# Fitting a nanobody to an aromatic patch on an ArsR family regulator

Aromatic rings exposed on a helix, with polar and charged groups around them, pose a double problem: a binder has to cover the greasy surface without leaving the polar rim short of hydrogen-bond partners. This site belongs to an ArsR family transcriptional regulator from Methanosarcinaceae, and the binder is a nanobody.

Target sequence: MTEGIDELDAYFAQREEPSEERTVKQEHIMMEKIAINPARRKILRIVGIYGKSPEQLKEESELSDFFFKYHMDLLLGENILKLEEGTYRLTKIGIGMHDSVC

Starting nanobody: EVQLVESGGGLVQPGGSLRLSCAASGRTIDNYYMAWYRQAPGKGRELVAGIIDERYTKYADSVKGRFTISRDNAKNTLYLQMNSLRPEDTAVYYCAALNIDDTPTGGFKPDSFDYWGQGTLVTVSS

The predicted pose of the binder on its target:
């Protein structure tokens, strides 16, 4: 069925952090914090609507291995990016974020 | 601006332990990645350990398995637990911080960090 609606619901369902369940407002605030970071914005811009290989994304991001891994793990873990057939691509959540900040 | 003050250094026998603290003030360390550097006499500063949070730590090969970096955001403090100390660990230890929004392209180079403490001396000697 429509992927966009299910992805947002799935995203919120899979955010099972320790100790306490987050409110919808707290999760909105978290997504905004993810979106304002300049390195993550740059990664979203580089990936764009056409996707990017891991090697090209790493090189164009200009991040060290350590910080690249940190930001990529966050974006993948929050279902903003996905790895699809060897290519990083925006998810539906990621497209929404990219359009609002890029 | 964040201000950093190290403490916990001292004289210890080989094989001993020390715990260094870096108290931060001015701003919370939540949005900073933090590191410990050390400088032995006549040498440059070298990375000892770096941390963004508990899942993202990095250690110099010479201290892996012996040193543990940690942070307590509620106390606004960075820690370095040093075990199995050796004479070659003798150095001045510095706490360093950089706002995550200024993510460095060169990794954990000393030039990447904007804020430094004054240092605390650790001497490992029998």
């Amino acid at each position: 069925m429509t992927e966009g609606i299910d992805e947002l619901d799935a995203y919120f369902a899979q955010r099972e952090e320790p100790s306490e369940e987050r409110t919808v407002k707290q999760e909105h605030i978290m997504m905004e914090k993810i979106a304002i970071n300049p390195a993550r914005r740059k990664i979203l811009r580089i990936v764009g609507i056409y996707g990017k290989s891991p090697e090209q994304l790493k090189e164009e991001s200009e991040l060290s291995d350590f910080f690249f891994k940190y930001h990529m793990d966050l974006l993948l873990g929050e279902n903003i990016l996905k790895l699809e057939e060897g290519t990083y691509r925006l998810t539906k959540i990621g497209i929404g974020m990219h359009d609002s900040v890029c | 601006e964040v201000q950093l003050v190290e403490s916990g250094g001292g004289l210890v026998q080989p094989g001993g332990s020390l715990r260094l603290s870096c108290a931060a003030s001015g701003r919370t360390i939540d949005n900073y990645y933090m590191a410990w550097y050390r400088q032995a006499p006549g040498k440059g500063r070298e990375l000892v350990a770096g941390i963004i949070d508990e899942r993202y730590t990095k250690y110099a090969d010479s201290v892996k398995g012996r040193f543990t970096i940690s942070r307590d955001n509620a106390k606004n403090t960075l820690y370095l637990q040093m075990n199995s100390l050796r004479p070659e660990d003798t150095a001045v230890y510095y706490c360093a911080a950089l706002n995550i929004d200024d993510t460095p392209t060169g990794g954990f180079k000393p030039d990447s960090f904007d804020y430094w403490g004054q240092g605390t001396l650790v001497t490992v000697s029998s």

All structures and outcomes here come from a predictive model, and no binding has been measured. Numbering runs sequentially along each chain, without an antibody scheme.

Initially, the nanobody's binding loops, CDR1 to CDR3, cover the target's Phe66, Phe67 and Tyr70 and hydrogen-bond to its Asn37 and Asp73. Each candidate is built from and compared with the working design, the best so far, and its replacements carry forward only if it ranks higher.

## 1. Y33L

In CDR1, Tyr33 rests against target Phe67. What happens when leucine takes its place?

Prediction: The candidate ranks higher and becomes the working design. Leu33 keeps the Phe67 contact, although binder Ile52 loses its own. A smaller aliphatic side chain may fit this ring more comfortably.

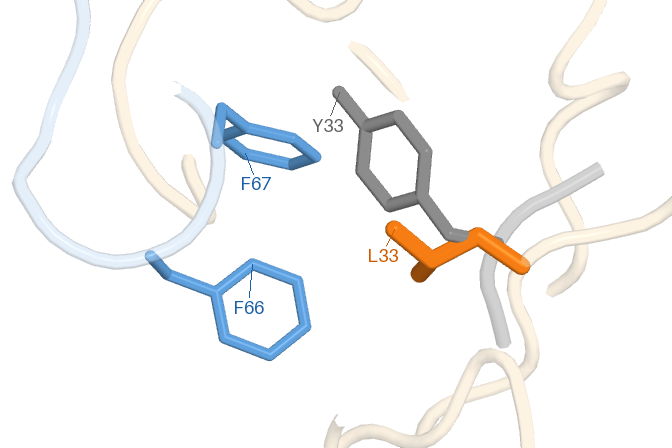
Y33L beside target Phe66 and Phe67, with the old side chain gray, the new one orange and target residues blue. Here and below, any dashes link polar atoms that lie close in one sampled model; only those that persist from model to model count as bonds in the text.

## 2. Y56F

Tyr56 in CDR2 lies against target Phe66, Tyr70 and Asp73, hydrogen-bonding to the aspartate. What does removing its hydroxyl do?

Prediction: Predicted affinity is about the same, so tyrosine stays. Phe56 keeps the packing and reaches target Lys69, while binder Arg55 forms a salt bridge with Asp73 that may offset the lost hydrogen bond.

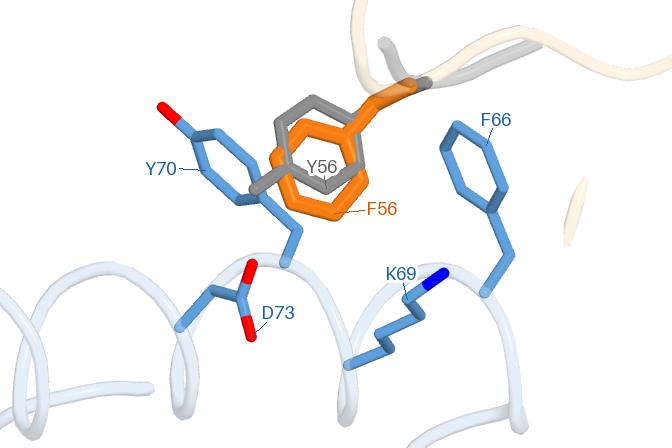
Y56F among target Phe66, Lys69, Tyr70 and Asp73.

## 3. Y56T, T57W, D101Q

Binder Tyr56 meets target Phe66, Tyr70 and Asp73, neighboring Thr57 grazes Phe66, and CDR3's Asp101 has a backbone hydrogen bond to target Asn37. How do threonine, tryptophan and glutamine compare?

Prediction: This is a far poorer predicted binder, with no reliable placement on the target. Losing the ring at 56 is one plausible cause among three replacements.

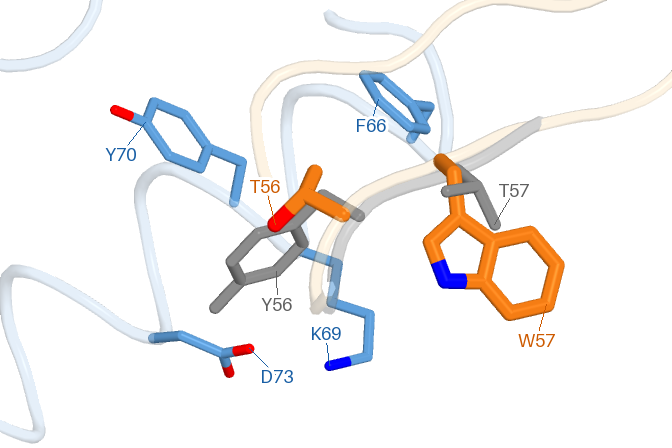
Y56T and T57W laid onto the earlier pose, near target Phe66, Lys69, Tyr70 and Asp73.

## 4. K58M, G107L, F108Y

Lys58 in CDR2 leans on target Phe66. In CDR3, Gly107 skims target Ser64 and Phe67, and Phe108 contacts both target phenylalanines. What follows from methionine, leucine and tyrosine here?

Prediction: Predicted affinity decreases sharply, and the binding geometry is uncertain. Added bulk at 107 or a hydroxyl at 108 could disturb the packing, but no replacement is isolated.

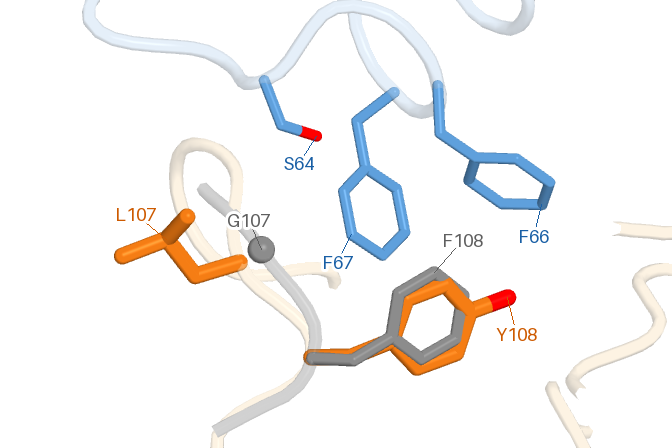
F108Y and G107L laid onto the earlier pose, beside target Ser64, Phe66 and Phe67.

## 5. T57R

Binder Thr57 only brushes target Phe66. How does a long, positively charged arginine fare?

Prediction: The replacement is computed to be unfavorable. Arg57 touches Phe66 just as lightly, so the contacts do not explain the decline.

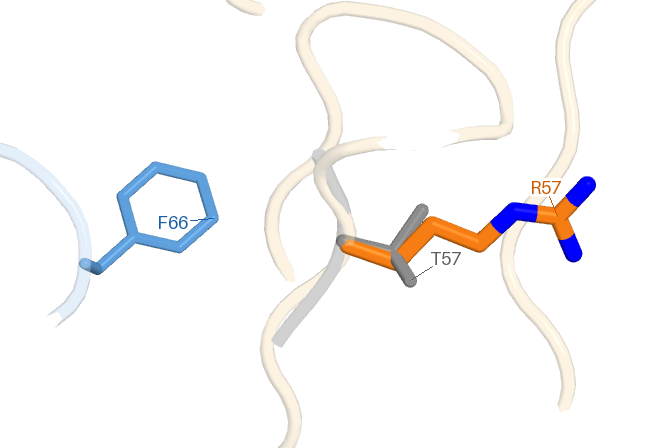
T57R next to target Phe66.

## 6. F108I

Binder Phe108 sits against target Phe66 and Phe67. What if isoleucine, also hydrophobic, replaces it?

Prediction: The candidate ranks far lower, and the model cannot place it confidently. Hydrophobicity alone seems insufficient, and the reach and flat face of a ring probably matter.

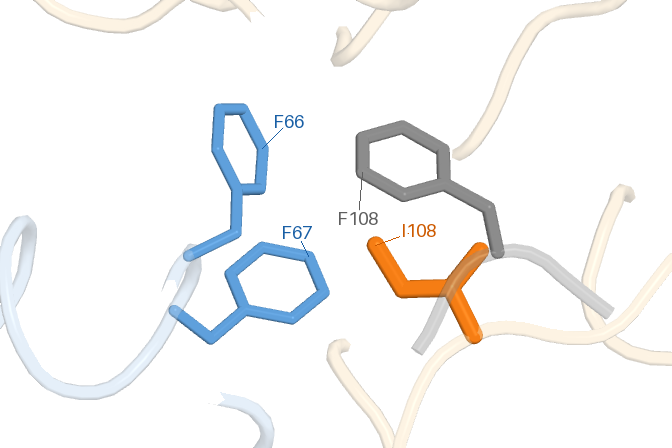
F108I with target Phe66 and Phe67.

## 7. D101Y

Binder Asp101 makes a backbone hydrogen bond to target Asn37. What is the effect of tyrosine here?

Prediction: Predicted affinity is much lower, and no dependable complex emerges. Although the bond involves the backbone, this polar spot may need a small or acidic side chain.

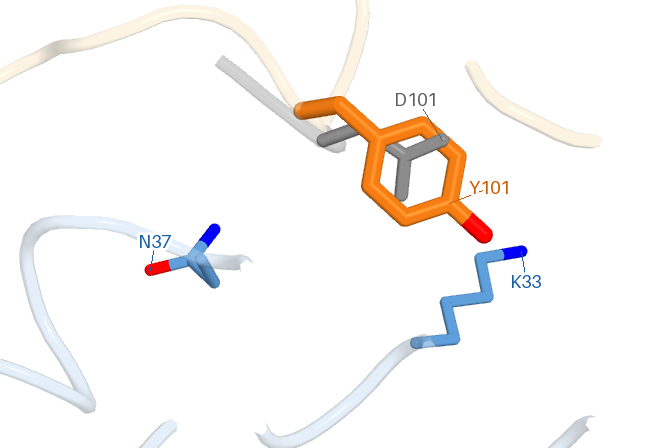
D101Y laid onto the earlier pose, near target Lys33 and Asn37.

## 8. Y56F, L98V

Binder Tyr56 contacts target Phe66, Tyr70 and Asp73, whereas Leu98 in CDR3 has no consistent target contact. How do phenylalanine and valine perform together?

Prediction: Predicted affinity increases, and both replacements are kept. Phe56 again reaches target Lys69 and gives up the Asp73 hydrogen bond, while binder Arg55 bridges to that aspartate. Binder Ile52 regains target Phe67 as binder Pro104 leaves it, and binder Asp101 gains a hydrogen bond to target Asn37. Since Y56F alone is neutral, L98V appears to make the difference, perhaps by adjusting how CDR3 sits.

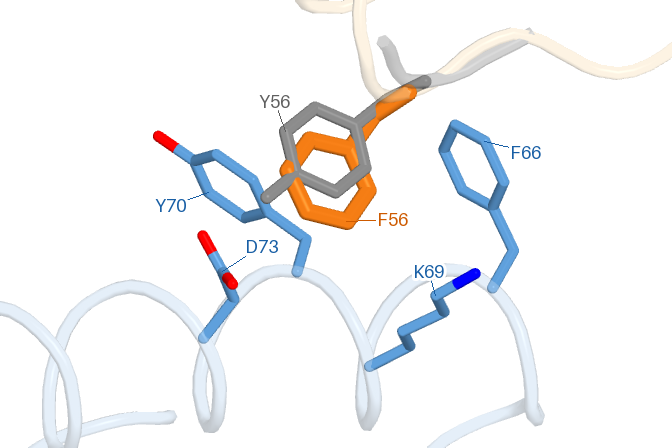
Y56F facing target Phe66, Lys69, Tyr70 and Asp73.

## 9. F56Y, T103V, S112E

Binder Phe56 touches target Phe66, Lys69, Tyr70 and Asp73, while CDR3's Thr103 and Ser112 make no lasting contact. What comes of restoring tyrosine and introducing valine and glutamate?

Prediction: A far better predicted binder results, and it becomes the working design. Tyr56 recovers its Asp73 hydrogen bond as binder Arg55's salt bridge disappears. Val103 settles against target Phe67, binder Thr105 and Gly106 gain backbone hydrogen bonds to target Ser64, and Glu112 has no steady partner. Exchanging a hydroxyl for a methyl at 103 plausibly draws the loop onto the ring, but no single replacement can take the credit.

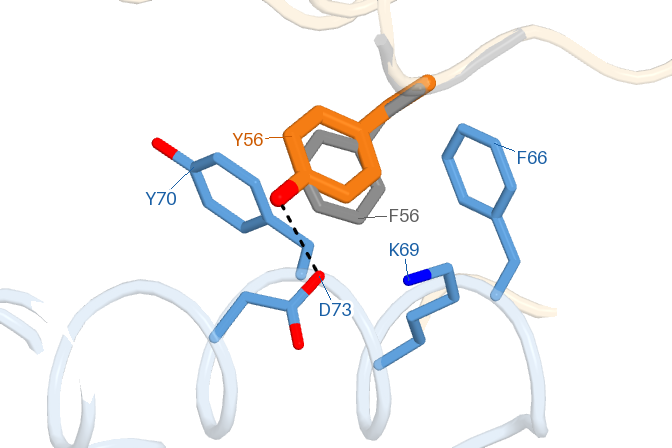
F56Y among target Phe66, Lys69, Tyr70 and Asp73.

## 10. D101T, T105W

Binder Asp101 touches and hydrogen-bonds to target Asn37, and binder Thr105 pairs backbone to backbone with target Ser64. What do threonine and tryptophan bring?

Prediction: The pair is computed to be strongly unfavorable, leaving the pose unresolved. Either replacement might disrupt one of CDR3's polar attachments.

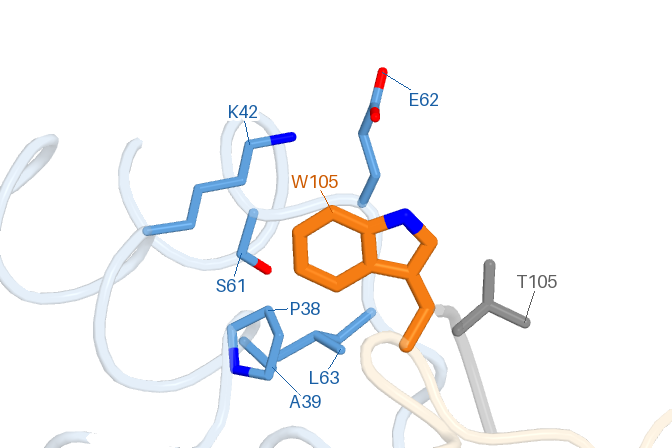
T105W near target Pro38, Ala39, Lys42, Ser61, Glu62 and Leu63.

## 11. T105N, K109G

In CDR3, Thr105 holds target Ser64 through its backbone, and Lys109 has no regular target partner. How do asparagine and glycine compare?

Prediction: The ranking is essentially unchanged, and neither is adopted. Asn105 preserves the Ser64 bonds and adds one to target Glu62's backbone, while binder Ile100 reaches target Phe67. Extra contacts need not raise predicted affinity.

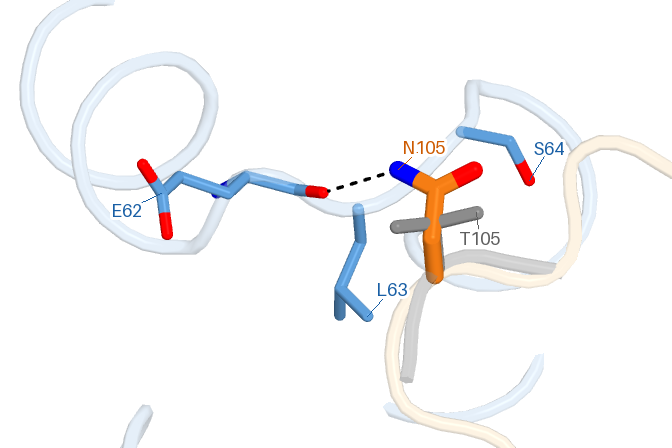
T105N alongside target Glu62, Leu63 and Ser64.

## 12. L33Y, Y56D, D101V

Binder Leu33 covers target Phe66 and Phe67, binder Tyr56 spans target Phe66, Lys69, Tyr70 and Asp73, and binder Asp101 engages target Asn37. What if they become tyrosine, aspartate and valine?

Prediction: Predicted affinity decreases steeply, without a trustworthy pose. Asp56 could repel Asp73, though the other replacements may contribute too.

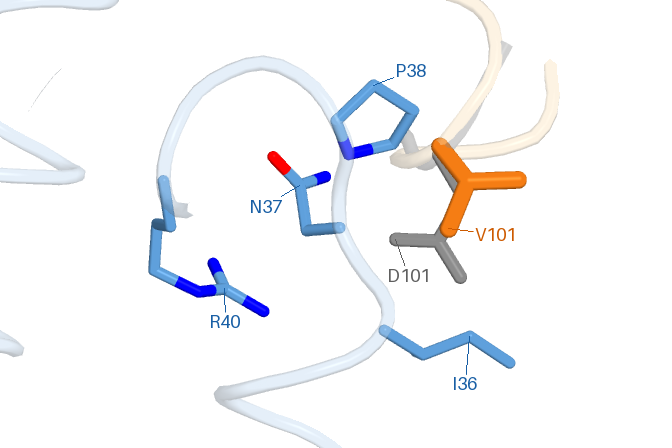
D101V laid onto the earlier pose, near target Ile36, Asn37, Pro38 and Arg40.

## 13. T105N, G106A, K109Y

The backbones of binder Thr105 and Gly106 bond to target Ser64, while binder Lys109 lacks a steady contact. How do asparagine, alanine and tyrosine fare?

Prediction: The combination ranks much lower. Asn105 hydrogen-bonds to target Glu62 and Ser64 and touches target Leu63, but loses the backbone-to-backbone pairing. Ala106 keeps its Ser64 bond and meets target Phe67, which binder Leu33 releases. Because candidate 11 tolerates T105N, suspicion falls on the added methyl at 106, though K109Y is not excluded.

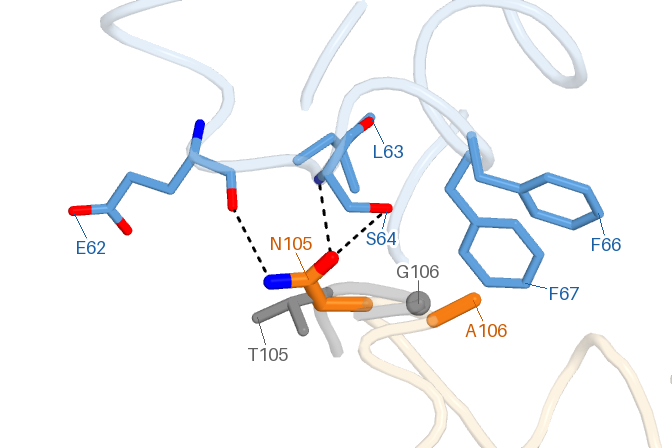
T105N and G106A with target Glu62, Leu63, Ser64, Phe66 and Phe67.

## 14. I100R, V103L

In CDR3, Ile100 contacts target Tyr70 and makes a backbone hydrogen bond to target Asn37, while Val103 rests on target Phe67. What do the longer arginine and leucine do?

Prediction: Predicted affinity is far lower. The nanobody shifts, with both new residues touching Tyr70 and Leu103 retaining Phe67. Arg100 lacks the Asn37 bond, binder Asp101 holds Asn37 only by a backbone bond, and binder Ile52 leaves Phe67. Despite new contacts elsewhere in CDR3, the longer side chains may not fit the original arrangement.

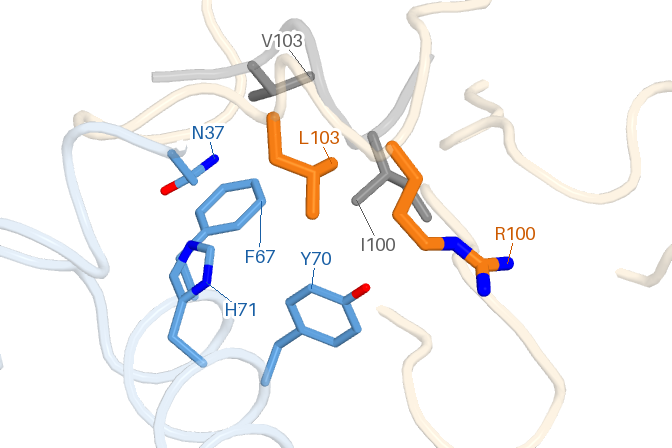
I100R and V103L, with the old binder laid onto the new pose, near target Asn37, Phe67, Tyr70 and His71.

## 15. N31Y, T57I, K58V

CDR1's Asn31 grazes target Lys33. In CDR2, Thr57 brushes target Phe66 and Lys58 lies against it. What results from tyrosine, isoleucine and valine?

Prediction: The candidate is a much poorer predicted binder. Tyr31 finds no stable contact, while Ile57 and Val58 meet Phe66 much as before. The pose moves, and binder Asp101 trades target Asn37 for a salt bridge to target Arg40. That trade may be costly, but which replacement drives it is unclear.

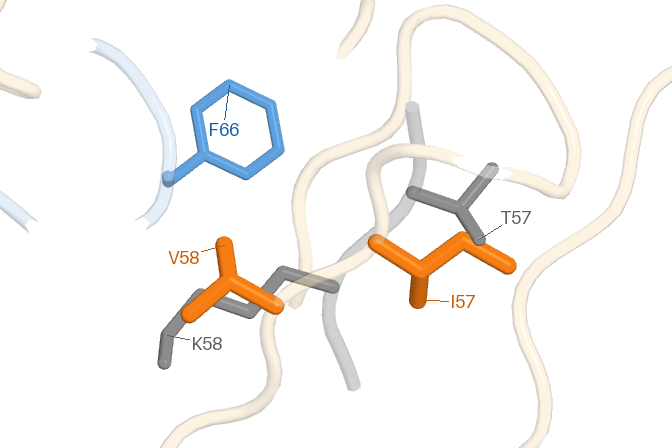
K58V and T57I beside target Phe66.

## 16. I100H, G106K

Binder Ile100 touches target Tyr70 and bonds to target Asn37, and binder Gly106 bonds to target Ser64. How do histidine and lysine perform?

Prediction: Together they are computed to be highly unfavorable. In an altered pose, His100 keeps Asn37 but loses Tyr70, and Lys106 scarcely reaches Ser64. Binder Asp101 and Thr105 also lose hydrogen bonds, suggesting that both polar attachments loosen.

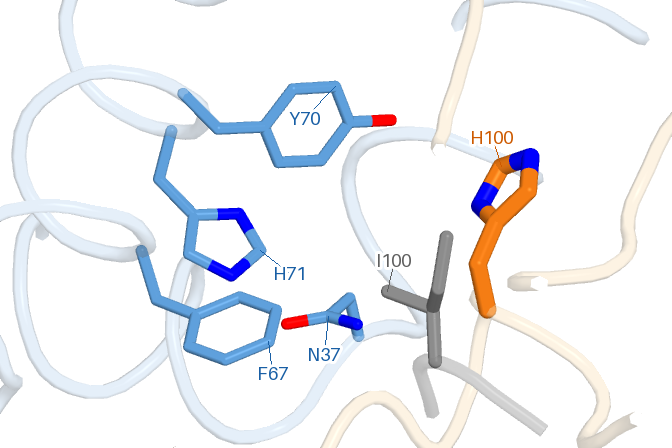
I100H near target Asn37, Phe67, Tyr70 and His71.

## 17. G106L

Binder Gly106 hydrogen-bonds to target Ser64 through its backbone. What happens when leucine is the only change?

Prediction: Predicted affinity decreases greatly. Leu106 retains its own bond, but neighboring Thr105 loses its backbone bonds to Ser64. Glycine's small size or flexibility probably lets the loop lie close, consistent with the alanine and lysine candidates.

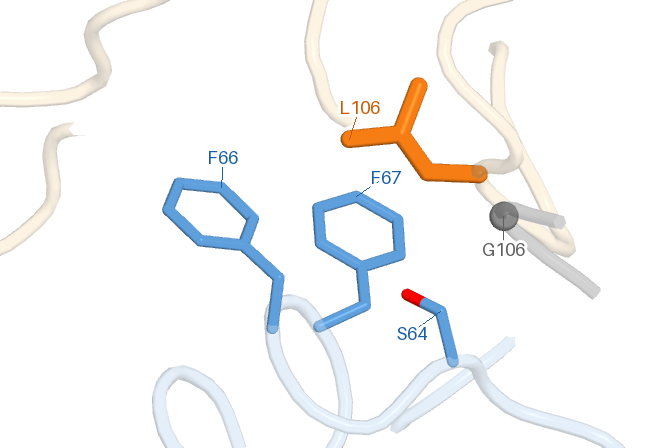
G106L beside target Ser64, Phe66 and Phe67.

## 18. Y56I

Binder Tyr56 lies along target Phe66, Lys69 and Tyr70 and hydrogen-bonds to target Asp73. How does isoleucine compare?

Prediction: It ranks far lower. Ile56 retains Phe66 and Tyr70 but misses Lys69 and Asp73, and binder Leu33 loses target Phe67. Since phenylalanine is tolerated here, the ring's reach seems more important than the hydroxyl.

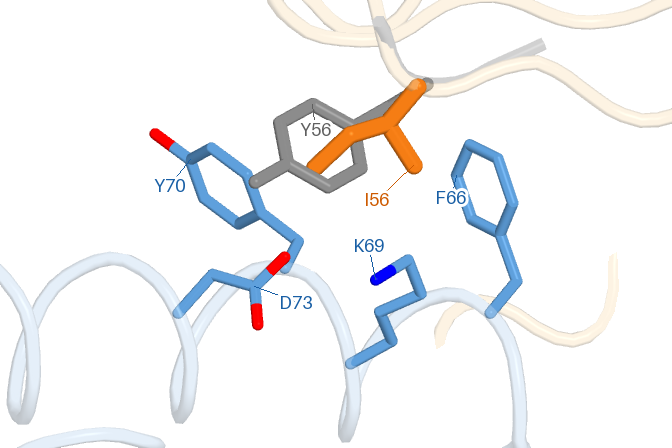
Y56I among target Phe66, Lys69, Tyr70 and Asp73.

## 19. I52L, Y56E

In CDR2, Ile52 touches target Phe66, Phe67 and Tyr70, and Tyr56 extends from Phe66 to target Asp73. What is the effect of leucine and glutamate?

Prediction: Predicted affinity is much lower, and no convincing pose appears. Glutamate removes the ring and may repel Asp73, while the effect of altered branching at 52 cannot be separated out.

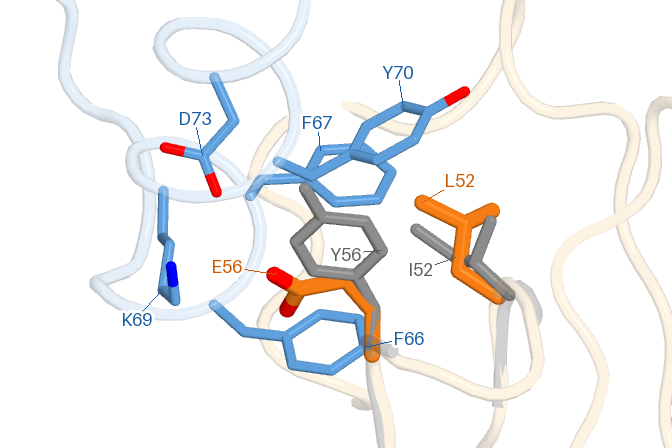
Y56E and I52L laid onto the earlier pose, near target Phe66, Phe67, Lys69, Tyr70 and Asp73.

## What does this target want from a binder?

Candidate 9 ranks highest overall and far above the start, from which it differs by Y33L, L98V, T103V and S112E.

Final nanobody: EVQLVESGGGLVQPGGSLRLSCAASGRTIDNYLMAWYRQAPGKGRELVAGIIDERYTKYADSVKGRFTISRDNAKNTLYLQMNSLRPEDTAVYYCAAVNIDDVPTGGFKPDEFDYWGQGTLVTVSS

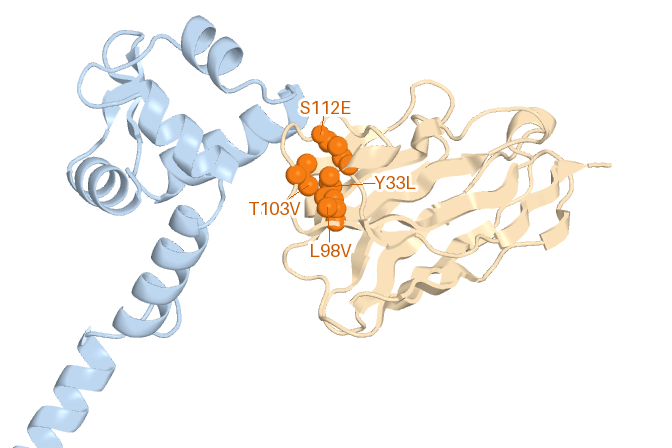
The whole final complex, with the target pale blue, the binder pale orange and side chains that differ from the start as orange spheres.

The predictions favor a closely fitted hydrophobic cover for target Phe66, Phe67 and Tyr70. In the confidently modelled final interface, the binder supplies aliphatic Leu33, Ile52, Ile100 and Val103, the side chain of Lys58, and rings at 56 and 108. Position 56 accepts tyrosine or phenylalanine, with tyrosine also bonding to target Asp73, while 108 does best with phenylalanine. Valine at 98 appears to help indirectly.

At the polar rim, the predictions favor two CDR3 attachments: Asp101 and the Ile100 backbone at target Asn37, and the backbones of Thr105 and Gly106 at target Ser64. Position 105 appears to tolerate asparagine, but every candidate replacing binder Asp101 or Gly106 ranks far lower.

The predictions argue against removing the binder's rings at 56 or 108, adding a side chain at 106, or putting arginine at 57. With less certainty, since these replacements come in combinations, they also disfavor an acid facing target Asp73 and bulkier residues at binder positions 100 and 103.